Researcher: The target is a pyridoxamine 5'-phosphate oxidase N-terminal domain-containing protein from Chloroflexota, possibly just one domain of it. The site spans a helix and neighboring strands and loops.

The target sequence: MAKMNAREMATFLEGSHIANLVTLYPDGTPHIAPIWYEFRENMFLMFTPSNSRKLQNLAIDNRASISIASYDEPYRYVVAEGYISLDEQSFEAIGLRIATRYRGSQKGEAFVNQLRDEYKMVTLMLSPERLITYKAA

The starting nanobody: QVQLVESGGGLVQAGGSLRLSCAASGSIFNVLNSGWYRQAPGKQRELVATIFSGGSTIYADSVKGRFTISRDNAKNTVYLQMNSLKPEDTAVYYCRHQIKEGRRVKFYWGQGTQVTVSS

Modeller: Structures and changes in binding all come from computation, with no measurement to confirm them. Numbering runs sequentially along each chain, without an antibody scheme. Each mutant is compared with the parent, the best binder so far.

Researcher: What about L to Q at position 32 with T to V at position 50?

Modeller: In CDR1, L32 rests against target Y83. In CDR2, T50 touches target A59 and hydrogen-bonds to its backbone. The calculation strongly disfavors the pair and finds no reliable pose. Valine lacks the hydroxyl for that bond and glutamine makes a greasy contact polar, so either could be responsible.

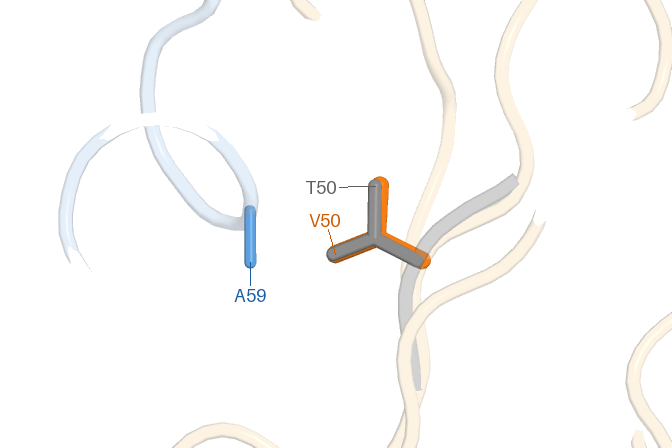
T to V at position 50, overlaid on the parent's pose by target A59, with the old side chain gray, the new orange and target residues blue. These views use one predicted model apiece and draw its polar contacts as dashes; the discussion ignores those that don't recur across predictions.

Researcher: And T to Y at position 50 with R to K at position 103?

Modeller: T50 bonds to target A59, while R103 in CDR3 has no lasting contact. This mutant is predicted to diminish binding sharply, and its placement is uncertain. Tyrosine may crowd the helix, though the two effects cannot be separated.

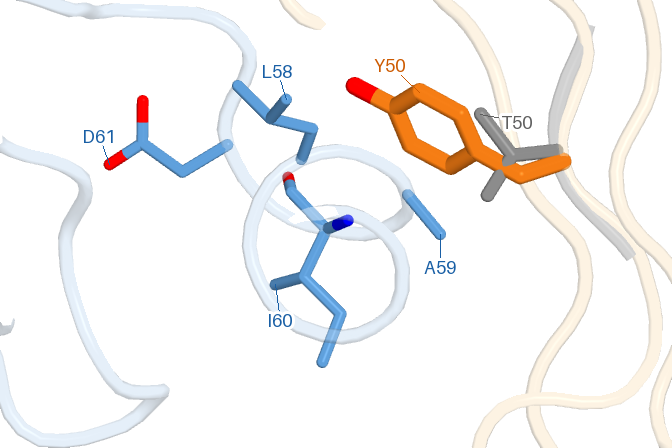
Y replacing T at position 50, overlaid on the parent's pose near target L58 through D61.

Researcher: How about I to F at position 58 with R to L at position 96?

Modeller: The binder's I58, in CDR2, lies against target L55, A59 and L86. R96, in CDR3, touches target I60 and bonds to its backbone. The combination is disfavored by the calculation. F58 trades target L86 for Q56, and L96 loses steady contact. Binder N33 and F107 gain contacts, apparently too little to compensate, but neither mutation can be blamed alone.

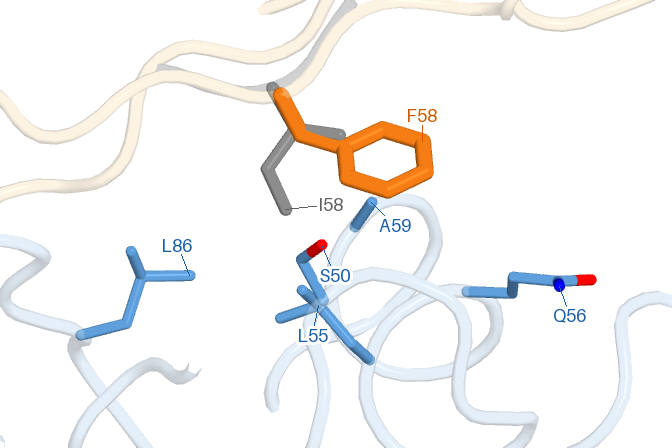
I to F at position 58, with target L55, Q56, A59 and L86.

Researcher: What does L to I at position 32 do?

Modeller: L32 leans on target Y83. Predicted binding diminishes greatly, with no dependable pose. Isoleucine is similarly hydrophobic but branches nearer the backbone, so shape probably matters here.

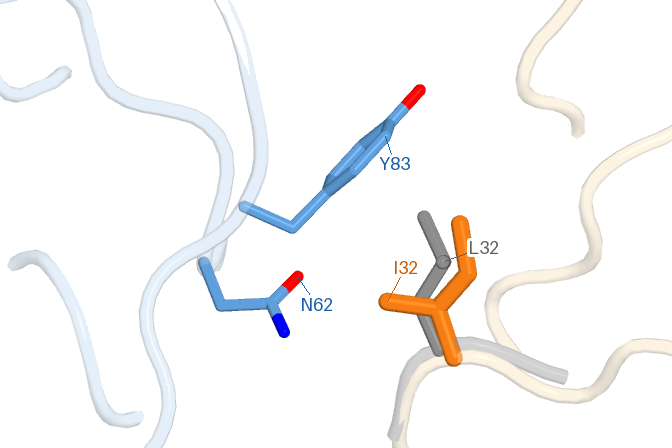
L to I at position 32, overlaid on the parent's pose by target N62 and Y83.

Researcher: Take T to W at position 50 with Q to Y at position 98.

Modeller: T50 hydrogen-bonds to target A59, and Q98 in CDR3 to target D61. The mutant is heavily disfavored by the calculation, which cannot place it convincingly. Either large ring might disrupt a close polar contact.

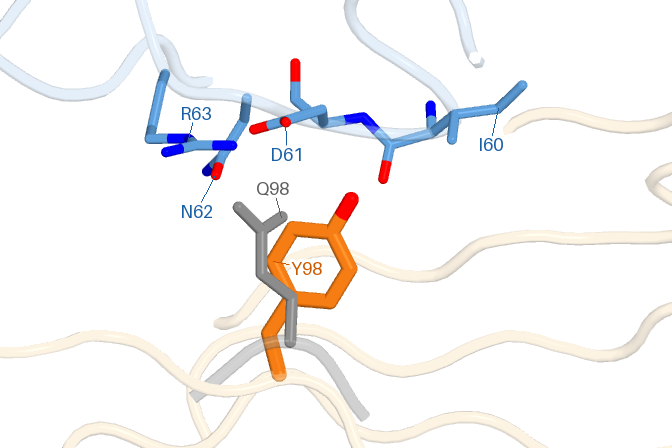
Q to Y at position 98, overlaid on the parent's pose near target I60 through R63.

Researcher: And L to P at position 32?

Modeller: This replaces the leucine against target Y83. It is predicted to diminish binding severely, and no clear pose emerges. Proline has less reach and may distort CDR1.

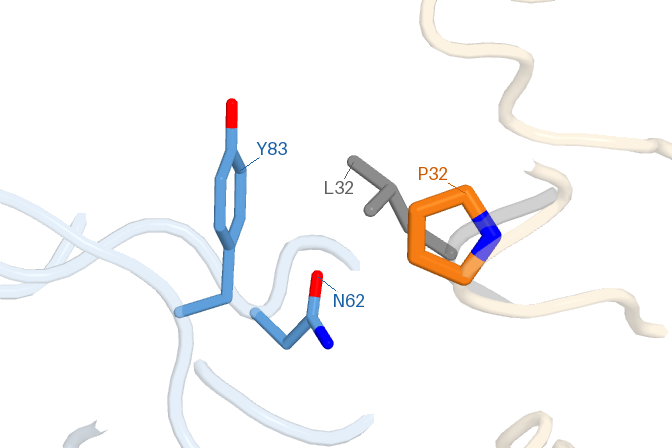
P replacing L at position 32, overlaid on the parent's pose beside target N62 and Y83.

Researcher: What about S to D at position 56?

Modeller: S56, in CDR2, touches target L86. The calculation disfavors aspartate by a wide margin, leaving the pose unresolved. A negative charge plausibly suits neither that leucine nor the target's nearby D87 and E88.

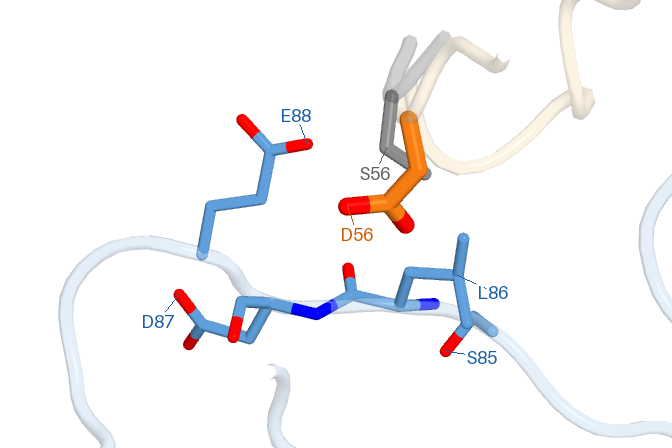
S to D at position 56, overlaid on the parent's pose near target S85 through E88.

Researcher: How does V to A at position 105 fare?

Modeller: V105, in CDR3, meets target R63. Alanine is predicted to boost binding, so this mutant becomes the parent. A105 keeps that contact, and the backbone of binder R104 now bonds to target Y83. Framework L47 picks up packing against target I60 as R96 loses it. Removing a branched side chain may let the loop settle closer.

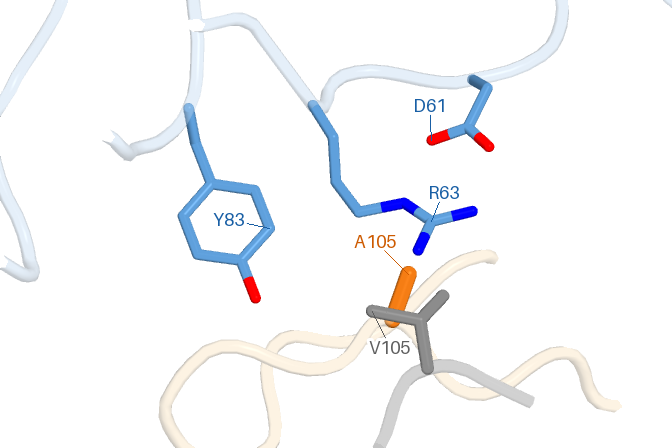
V to A at position 105, with target D61, R63 and Y83.

Researcher: And G to T at position 102?

Modeller: G102, in CDR3, only grazes target Y83 and E129. Threonine is disfavored by the calculation. It brushes Y83 alone, which explains little, though the loop may need glycine's flexibility.

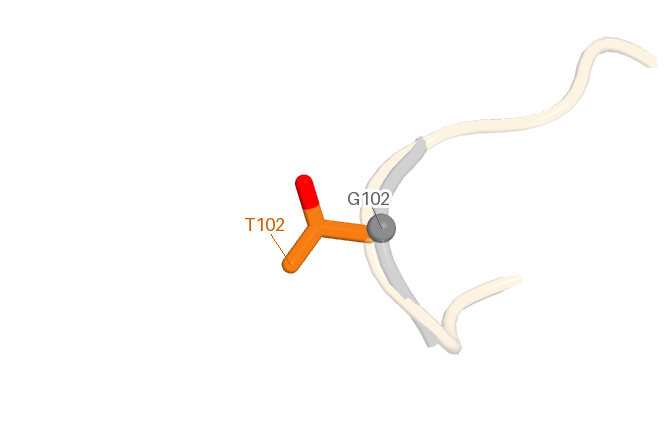
G to T at position 102, with no target residue close enough to draw.

Researcher: What happens with K to L at position 100?

Modeller: K100, in CDR3, lies against target Y83 and forms a salt bridge with E129. A large drop in binding is predicted. The nanobody adopts a different pose, where L100 has no stable contact. The charge pair probably helps fix its orientation.

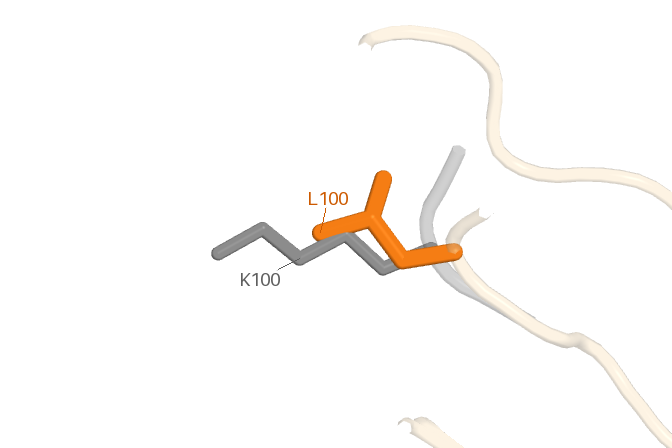
K to L at position 100, with the parent overlaid on the mutant's pose and no target residue within drawing range.

Researcher: Consider L to G at position 32 with N to Y at position 33.

Modeller: In this parent, L32 touches target N62 and Y83, and its CDR1 neighbor N33 hydrogen-bonds to N62. The pair is strongly disfavored by the calculation, with no trustworthy pose. Glycine removes packing and tyrosine may be too bulky, but their shares are unknown.

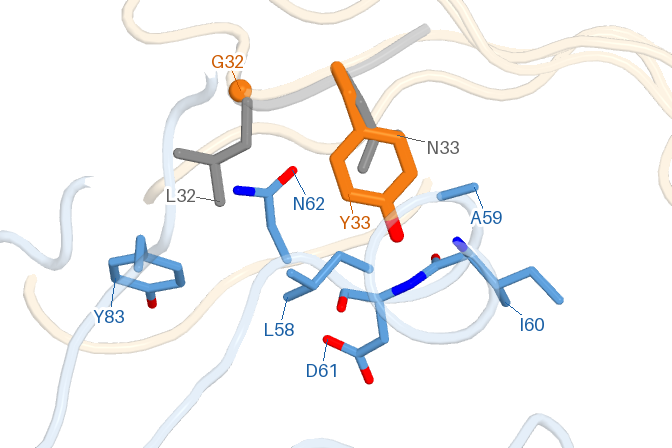
L to G at position 32 and N to Y at position 33, overlaid on the parent's pose near target L58 through N62 and Y83.

Researcher: What about N to I at position 33?

Modeller: That replaces the asparagine bonded to target N62. It is predicted to boost binding greatly and is carried forward. I33 nestles against target I60 and N62, while binder Q98 now bonds to N62 and F107 reaches target D61. Binder L47 and F52 lose some helix contacts. Hydrophobic packing beside target I60 seems worth more than the old bond.

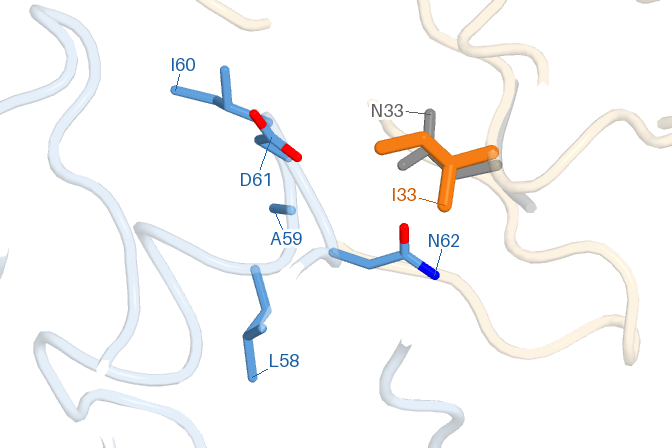
N to I at position 33, with target L58 through N62.

Researcher: And N to G at position 30 with S to Y at position 56?

Modeller: N30, in CDR1, has no regular contact. S56 here touches target L86 and bonds to its backbone. The calculation favors the pair, and both mutations enter the parent. G30 stays off the target, while Y56 gives up the bond and spreads across target L55, L86, E88 and V122. Binder F52 regains target L58 and A59, though binder I58 leaves L86. The ring's coverage of a largely hydrophobic patch is a plausible reason, but G30 may contribute.

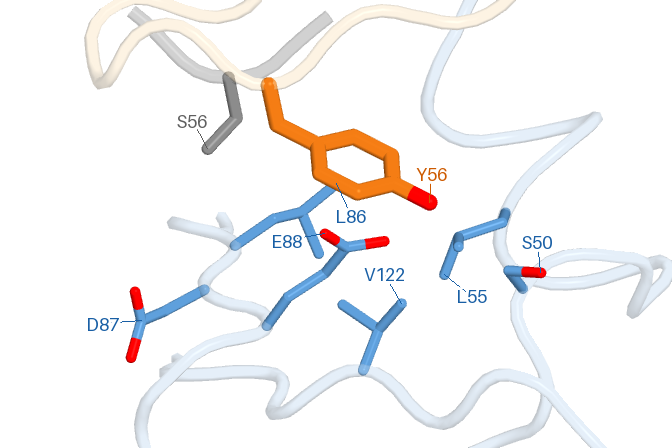
S to Y at position 56, with target L55, L86, E88 and V122.

Researcher: How about A to N at position 105?

Modeller: A105 now touches target R63 and Y83. Predicted binding is essentially unchanged, so alanine stays. Asparagine keeps both contacts, suggesting room for a modest polar side chain that, unlike valine, does not branch next to the backbone.

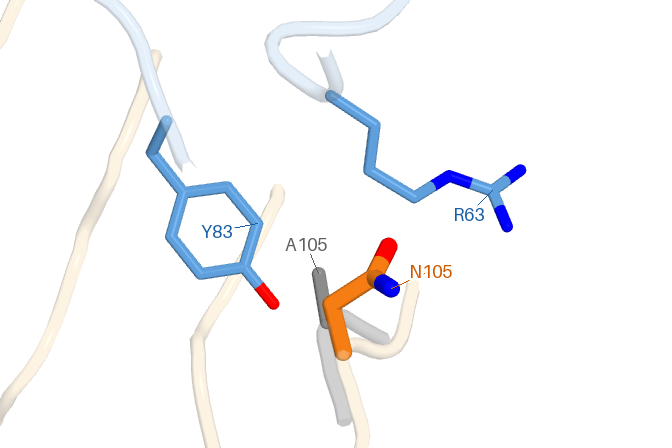
A to N at position 105, between target R63 and Y83.

Researcher: What does L to F at position 32 do?

Modeller: L32 sits against target N62 and Y83. Phenylalanine is predicted to diminish binding. It keeps only Y83, and despite new contacts from binder Q98 and R103, Y56 loses target L55 and A105 loses Y83. The rigid ring may fit less well.

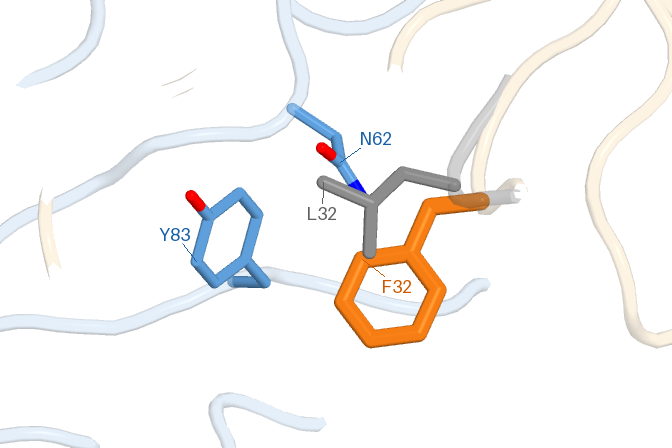
L to F at position 32, with target N62 and Y83.

Researcher: And L to M at position 32?

Modeller: Again the leucine touches target N62 and Y83. The calculation rates methionine about equal, and leucine is retained. M32 keeps only Y83, while binder Y56 gains a bond to target E88 and loses L55. A flexible chain may mimic leucine better than a ring does.

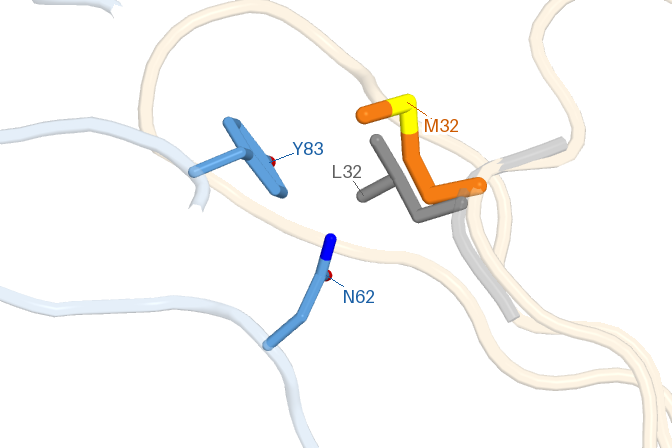
M replacing L at position 32, beside target N62 and Y83.

Researcher: Which design comes out best overall?

Modeller: The one with G30, I33, Y56 and A105. The calculation strongly favors it over the start and models its interface confidently.

Its sequence: QVQLVESGGGLVQAGGSLRLSCAASGSIFGVLISGWYRQAPGKQRELVATIFSGGYTIYADSVKGRFTISRDNAKNTVYLQMNSLKPEDTAVYYCRHQIKEGRRAKFYWGQGTQVTVSS

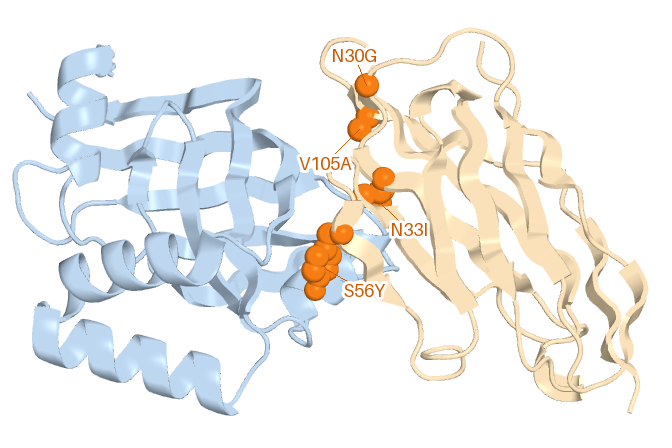
The final complex, with the target pale blue, the binder pale orange and side chains differing from the start as orange spheres.

Researcher: What does this target want from a binder?

Modeller: The predictions favor hydrophobic packing held in place by polar anchors. That means isoleucine at binder position 33 against target I60, and leucine or methionine at 32 against Y83. Binder F52, Y56 and I58 cover the patch around target L55, A59 and L86, although tyrosine's benefit appears only alongside G30. Alanine or asparagine suits position 105.

Binder K100 pairs with target E129, while T50, R96 and Q98 hydrogen-bond along target A59 through N62. Those three are only ever changed in double mutants, so their individual importance is less certain. The calculation disfavors aspartate at 56, leucine at 100, threonine at 102, and isoleucine, proline or phenylalanine at 32.